# Minibinder design against EXL6

The target was protein EXORDIUM-like 6 (EXL6) from Arabidopsis thaliana.

Target sequence: REPPSQIPNGTLDLSLLWYGQFTPTQKERVHDFIESLNFDAKEGLDPKVSAWWKVVESYQERFEVKDIYRQKKSNRTVAPRIKVKVVRSYVDEKMKYGKELTMGNGEKLVETAIGNMSKVVPVVLLSAQVRAHGVGFCDGTCQHNALAKIKGQKEPRRYIMVSNPEVECPGECAWPFHTADKGPRGMTYQPASGEVGADALVIQLATGLADLATNPDLTKSLFKSETTPYNDDVKKNHESSSMYIVDPATKCTRVFGSGAFPGFTGRIRVDPITGGAFNSHGINHLKFLIPSIWDPKTKSCWTPM

Starting binder sequence: DKITVTVRVTDEGRTKTFKFTVDSPEEMRRIMERIREIIEEMNPREVEITIHTSDPELAFKFAFEMAEMFRRMGFTEIYIHYKITNGKLTVEVEGERD

Co-folded model of the target and the binder:
Amino acid sequence: REPPSQIPNGTLDLSLLWYGQFTPTQKERVHDFIESLNFDAKEGLDPKVSAWWKVVESYQERFEVKDIYRQKKSNRTVAPRIKVKVVRSYVDEKMKYGKELTMGNGEKLVETAIGNMSKVVPVVLLSAQVRAHGVGFCDGTCQHNALAKIKGQKEPRRYIMVSNPEVECPGECAWPFHTADKGPRGMTYQPASGEVGADALVIQLATGLADLATNPDLTKSLFKSETTPYNDDVKKNHESSSMYIVDPATKCTRVFGSGAFPGFTGRIRVDPITGGAFNSHGINHLKFLIPSIWDPKTKSCWTPM
Amino acid sequence: DKITVTVRVTDEGRTKTFKFTVDSPEEMRRIMERIREIIEEMNPREVEITIHTSDPELAFKFAFEMAEMFRRMGFTEIYIHYKITNGKLTVEVEGERD
Repeated sequence: REPPSQIPNGTLDLSLLWYGQFTPTQKERVHDFIESLNFDAKEGLDPKVSAWWKVVESYQERFEVKDIYRQKKSNRTVAPRIKVKVVRSYVDEKMKYGKELTMGNGEKLVETAIGNMSKVVPVVLLSAQVRAHGVGFCDGTCQHNALAKIKGQKEPRRYIMVSNPEVECPGECAWPFHTADKGPRGMTYQPASGEVGADALVIQLATGLADLATNPDLTKSLFKSETTPYNDDVKKNHESSSMYIVDPATKCTRVFGSGAFPGFTGRIRVDPITGGAFNSHGINHLKFLIPSIWDPKTKSCWTPM
Repeated sequence: DKITVTVRVTDEGRTKTFKFTVDSPEEMRRIMERIREIIEEMNPREVEITIHTSDPELAFKFAFEMAEMFRRMGFTEIYIHYKITNGKLTVEVEGERD
């Protein structure tokens, strides 16, 4: 019953693998977002990205007696802060396994991101040139939080795989920076970074990180058989059993502000300088549009505004 | 099919309300120009534009155009909010400036 020790109390160490070609803005945006999760200085502008992350951290109180290895500590009296760090960043611009990823090649990328590190969470980021099959991308999912069987290890390892939001189903995964596949057309917000692929990538990464950190039991239970996530038959089986898998961030994926409803983000702000849509602030006065997360205390999707 | 636009301009705690009824989406440009003229004439610190419509694509277009107008006119706080009221879409675009 011992869960993987990938989210030790107080620390979430990420190993990023950039598969394919990414712009400097995409890389900077992801790093700035991750750093903004830790940024709680009083001189920072509100609402903060870290305020959203504090909702994620509050789930530690709910999971203190649960199966997450570090969250089962019997001596825990307060919800721990979760400091998020990038401890490795590996770039595969040449796409060793090509543009069409199979299940097995996806697992090899996870192994590469892990390397010799026993406590990291591998995050595989897929560029616009890449398609990953069998994971459910383009089918209600824009990030994949799963377990992989790693060669030479008896216990599976947790990982996050983030789809390329600009090309693979942009109406779903780059929304609201791209027109939706279903619902009202013509709604597109300007990305605060100036690049759809950068700001949409942050949205999907944020969802993945929050779901991993808040819902380890469901992730473990749901993805025990995710050795072939690019298999359509596996997707069918998971869909039939997925009634219990709605993770806290995924439950709020298309909610960005108060009053959101299907096809509509809720309340957002427009940056007067760039025209970019945002709902939160990070380091260096950067503006982000981040998705909501279910807040069990209010029984609603927590929104910055 | 009928579009109702309400413009509330506020300065020093005083609010004036203007209402427009638009029979077709093609008149949207004329209404946006009227709104621009109101804001230029009255020089308010706060503007709230509310659109009631059953046409969500028109509501999106109008909201984006109004937000862009607020940017050009020097508004520093700009919000967009979509609501459902009695089964109808309402879009609010708010601008504030010094």

Every binding outcome here was computed from predicted structures, and nothing was measured.

1. The first candidate carried Phe60Trp and Leu89Val, and predicted binding weakened greatly relative to the starting design, which was kept. In binder helix 2, Phe60 had rested against target Pro184, Gly186, Met187 and Phe264. Tryptophan hydrogen-bonded to the backbone of target Thr188 but left Pro184 and Phe264, while the shorter Val89 in binder strand 5 hardly reached Phe264. Poorer coverage of these nonpolar loop residues may have outweighed the new bond.

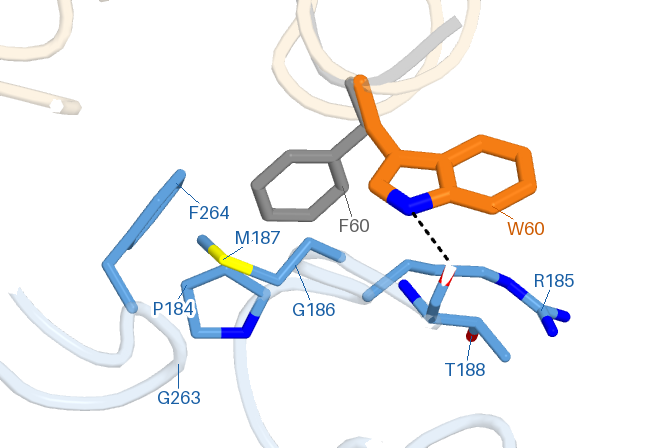
Phe60Trp, with the old side chain gray, the new one orange and target residues, including Pro184, Thr188 and Phe264, blue. Dashes in these pictures mark polar contacts in a single prediction; the text counts only contacts that most of the models share.

2. Prediction placed Arg30Glu, Lys61Met and Phe64Met above the starting design, and all three were carried forward. Binder positions 30 and 61 made no lasting target contact before or after. In helix 2, Phe64 had touched target Met187, Thr188 and Tyr189, whereas methionine kept only Tyr189. The contacts did not explain the gain.

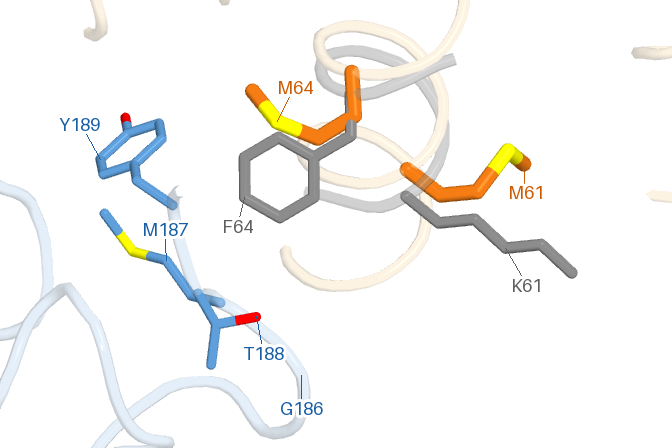
Phe64Met and Lys61Met, shown with target Met187, Thr188 and Tyr189.

3. With Phe60Leu, Phe75Val and His81Asp, the binder was predicted to hold the target far less firmly than the best design so far. Binder Phe60 had spanned target Gly186 to Tyr189, but leucine reached only Met187. In binder strand 4, Asp81 gained a salt bridge to target Arg267 but lost histidine's hydrogen bond to the backbone of target Ser258. Binder loop position 75 stayed peripheral. Either loss could have mattered, and the mutations were dropped.

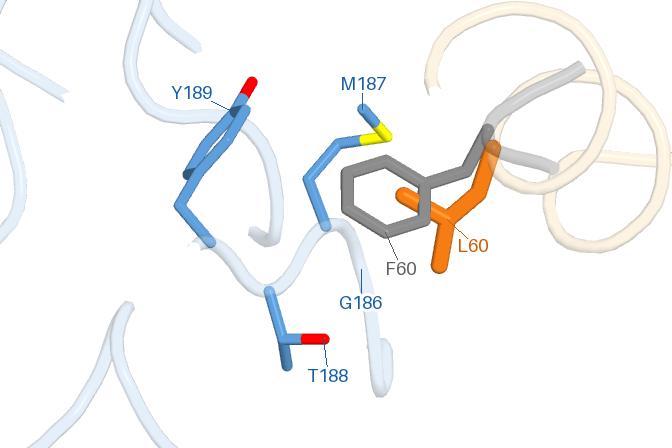
Phe60Leu beside the target loop from Gly186 to Tyr189.

4. The candidate with Met64Leu, Glu77Trp and Tyr79Glu outperformed the best design so far in prediction and replaced it. On binder strand 4, Trp77 lay against target Arg269 where glutamate had formed a salt bridge. Binder Glu79 kept tyrosine's contacts with target Arg267, Arg269 and Met305 and added a salt bridge to Arg267. Binder Leu64 still touched target Tyr189. Arginine can pair with an acid or stack on a ring, so this arrangement plausibly suited both arginines, though no mutation was isolated.

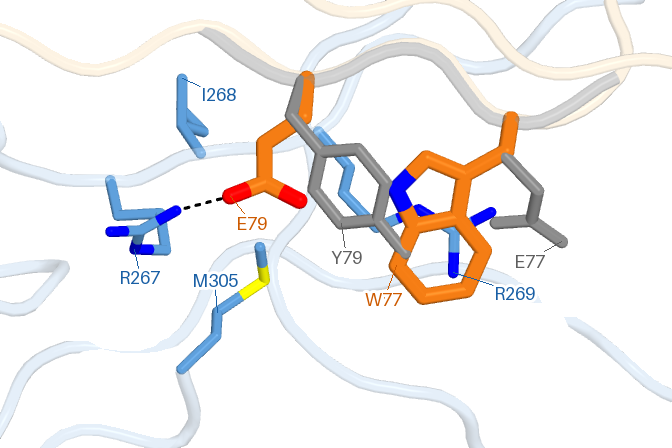
Tyr79Glu and Glu77Trp with target Arg267, Arg269 and Met305.

5. The modelled grip of the Met61Lys, Leu64Met and Ile80Val candidate was looser than that of the best design so far, so it was set aside. Binder Val80 kept the strand-to-strand backbone hydrogen bond with target Ile268 but, one carbon smaller, lost isoleucine's packing against target Ile268 and Val270. Binder position 61 stayed off the interface, and position 64 stayed on target Tyr189.

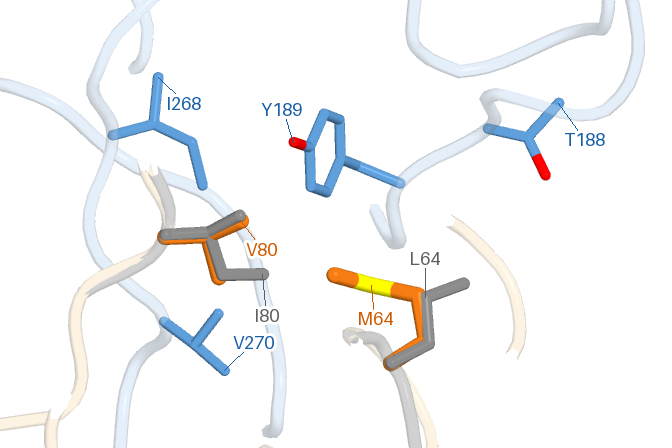
Ile80Val and Leu64Met with target Tyr189, Ile268 and Val270.

6. Relative to the best design so far, Met61Lys and Leu64Met seemed to slightly disfavor the predicted complex and were not kept. Their contacts were unchanged, although binder Ala67 now met target Val270. The previous candidate differed only by Ile80Val and fared worse, suggesting that isoleucine's extra nonpolar bulk was useful against the target strand.

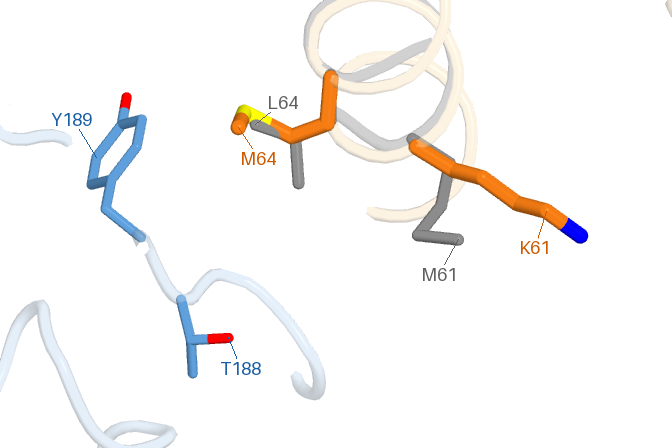
Leu64Met and Met61Lys, shown with target Thr188 and Tyr189.

7. Met61Lys, Leu64Met and Thr85Glu left predicted binding about unchanged relative to the best design so far, which stayed in place. Binder position 85, in strand 4, had no stable target contact as either residue. Elsewhere, binder Phe60 picked up target Gly186, and binder Tyr82 shifted its packing from target Tyr189 to Met187. Glu85 may have indirectly offset the small cost of the other two mutations.

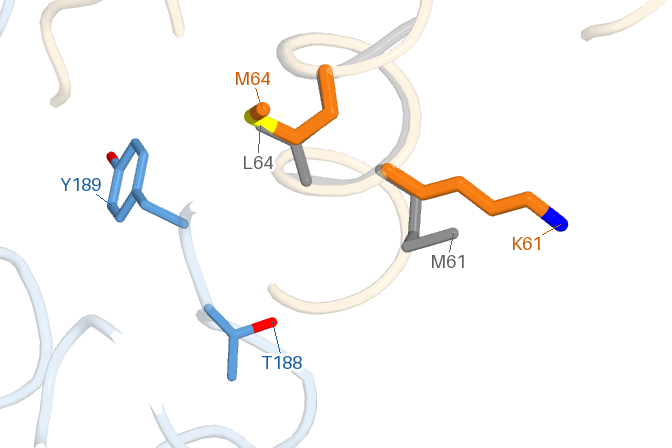
Target Thr188 and Tyr189 with this candidate's Leu64Met and Met61Lys.

8. Prediction put Ala67Val, Trp77Glu and Glu79Tyr far below the best design so far, and none was retained. Binder Glu77 regained its salt bridge to target Arg269, while Tyr79 gave up the one to target Arg267, which paired with binder Glu94 instead. In helix 2, Val67 pressed on target Val270, which alanine had only grazed, and binder Arg71 lost a hydrogen bond to the backbone of target Asp271. Crowding by valine, the strand reversions or both could have been responsible.

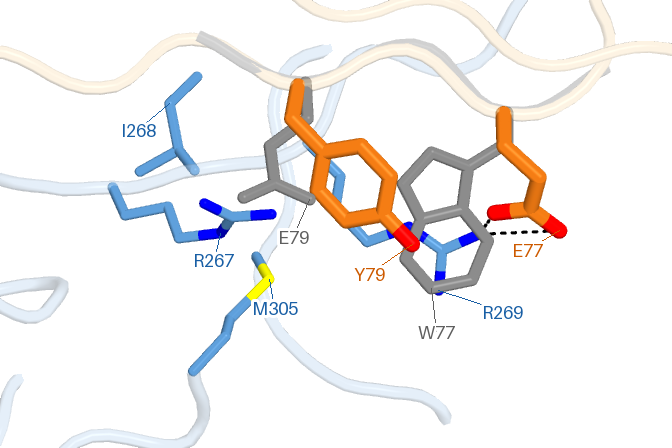
Glu79Tyr and Trp77Glu with target Arg267, Arg269 and Met305.

9. With Phe60Met and Tyr82Ile, the binder held the target more firmly in the prediction and became the best design so far. Binder Met60 kept target Tyr189 but left Met187 and Thr188. In strand 4, Ile82 kept target Phe264 while losing Phe261 and tyrosine's packing and hydrogen bond with Tyr189. Meanwhile, binder Leu64 gained target Thr188, and binder Ala67 gained target Val270. Replacing two rings with slimmer nonpolar side chains may have let helix 2 settle more closely.

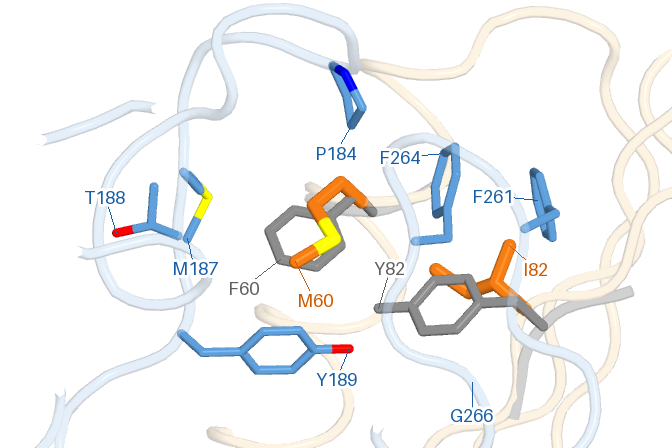
Tyr82Ile and Phe60Met among target Met187, Tyr189, Phe261 and Phe264.

10. Assessed on this new background, Ala67Val, Trp77Glu and Glu79Tyr underperformed the best design so far in computed binding and were discarded. The binder again traded position 79's salt bridge for those of Glu77 and Glu94, and its His81 lost a hydrogen bond to target Arg267. Binder Val67 touched target Val270, as alanine had. Where the charges sat may have mattered more than how many paired up, although valine's share remained unknown.

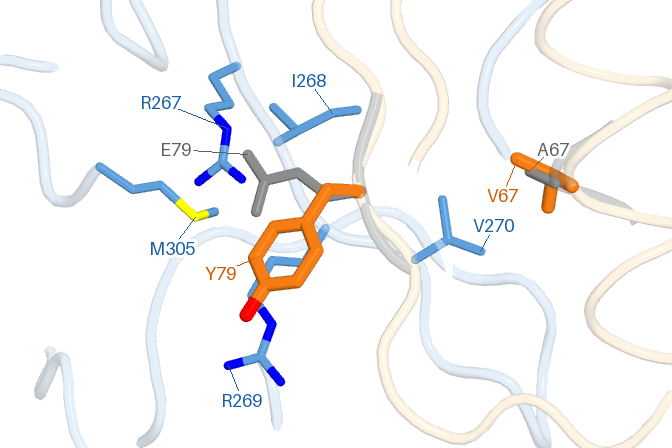
Glu79Tyr and Ala67Val with target Arg267, Arg269 and Val270.

11. The Leu64Met and Ala67Val candidate had a looser predicted grip than the best design so far and was not adopted. Binder Met64 kept target Met187 and Tyr189 but lost Thr188, while Val67 stayed on target Val270. Binder Met60 gained contacts, but Pro56 lost target Phe264, and binder Glu57 lost target Pro184 and its hydrogen bond to the Arg185 backbone. A bulkier, branched residue at position 67 may have displaced the helix.

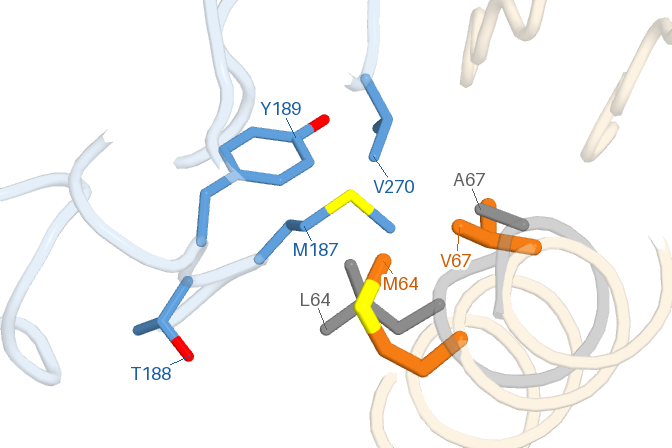
Leu64Met and Ala67Val with target Met187, Thr188, Tyr189 and Val270.

12. Relative to the best design so far, Ala67Val and Ile82Tyr were predicted to strongly disfavor complex formation, and both were dropped. Binder Tyr82 recovered its hydrogen bond to target Tyr189 and touched Phe261 and Gly266 as well as Phe264. Binder Val67 remained against target Val270, but along the same helix Glu57 lost packing with target Arg185, and Leu64 with target Thr188. The two larger side chains may have hindered the helix from seating.

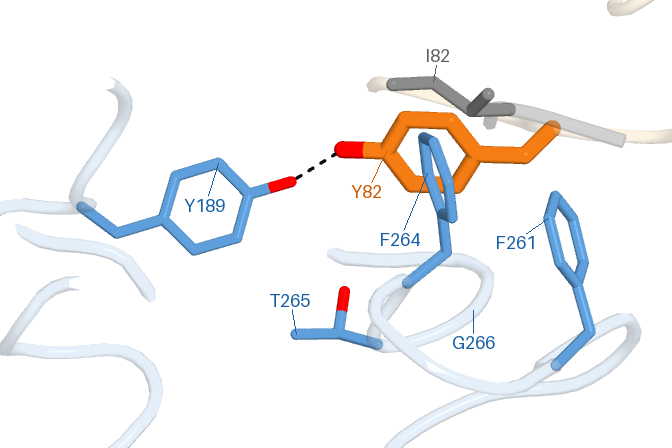
Ile82Tyr with target Tyr189, Phe261, Phe264 and Gly266.

13. Leu64Met and Glu65Ile slightly weakened computed binding relative to the best design so far, which was retained. Binder position 65 only brushed target Met187, whether charged or nonpolar. Binder Met64 again lacked leucine's contact with target Thr188, a possible source of the small decline.

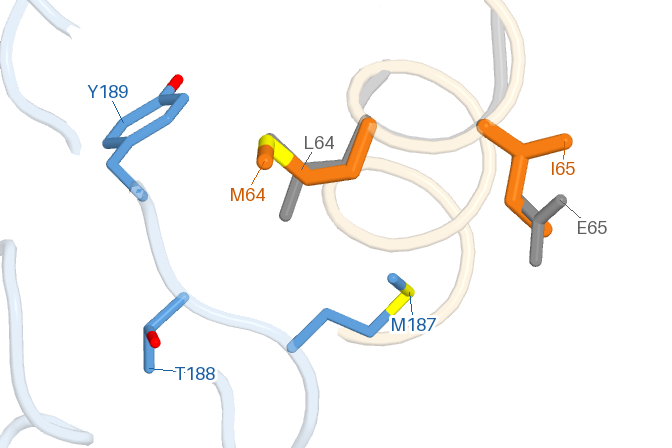
Leu64Met and Glu65Ile with target Met187, Thr188 and Tyr189.

14. Modelling placed Met61Lys and Leu64Met slightly below the best design so far, and neither was kept. Binder position 61 lay against target Met187 as either residue, while Met64 lost target Thr188. Leucine may have fitted this loop a little better, though the same pair had also cost a little in candidate 6 without that lost contact.

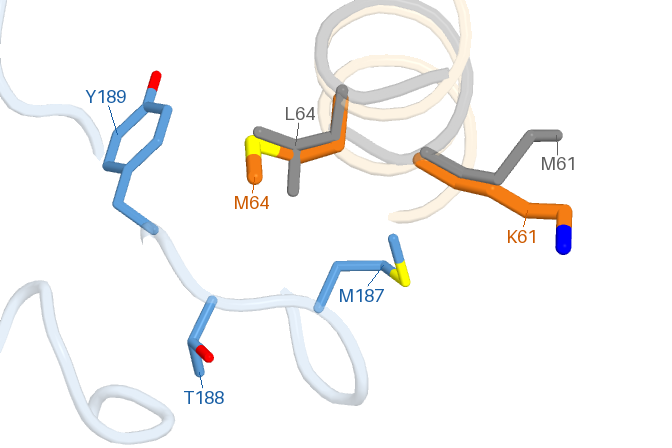
Leu64Met and Met61Lys with target Met187, Thr188 and Tyr189.

The best design overall was candidate 9, which carried Arg30Glu, Phe60Met, Lys61Met, Phe64Leu, Glu77Trp, Tyr79Glu and Tyr82Ile relative to the start. Its predicted binding was far better than the starting design's, and its interface was modelled with confidence.

Final binder sequence: DKITVTVRVTDEGRTKTFKFTVDSPEEMREIMERIREIIEEMNPREVEITIHTSDPELAMMFALEMAEMFRRMGFTWIEIHIKITNGKLTVEVEGERD

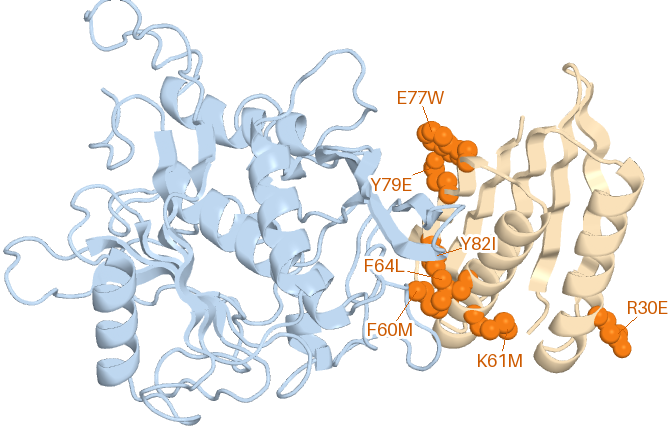
The final complex, with the target pale blue, the binder pale orange and side chains that differ from the start as orange spheres.

The predictions favored a binder whose strand 4 paired with the target strand, through backbone hydrogen bonds from Ile78 and Ile80 to target Val270 and Ile268. Along that binder strand, the preferred combination was aromatic Trp77 on target Arg269, acidic Glu79 and hydrogen-bonding His81 at target Arg267, and nonpolar Ile82 on target Phe264. In helix 2, they favored medium-sized nonpolar residues, Met60 and Leu64, against the target's Met187 to Tyr189 loop, with small Ala67 facing target Val270. Binder Glu57 and Arg71 hydrogen-bonded to the target backbone but were never varied.

The predictions argued against shortening binder Ile80 to valine and, mildly, against methionine in place of Leu64. Candidates that introduced tryptophan or leucine at position 60, valine at 67, aspartate at 81 or tyrosine at 82 also fared worse, although each of these mutations came with others and none could be blamed alone.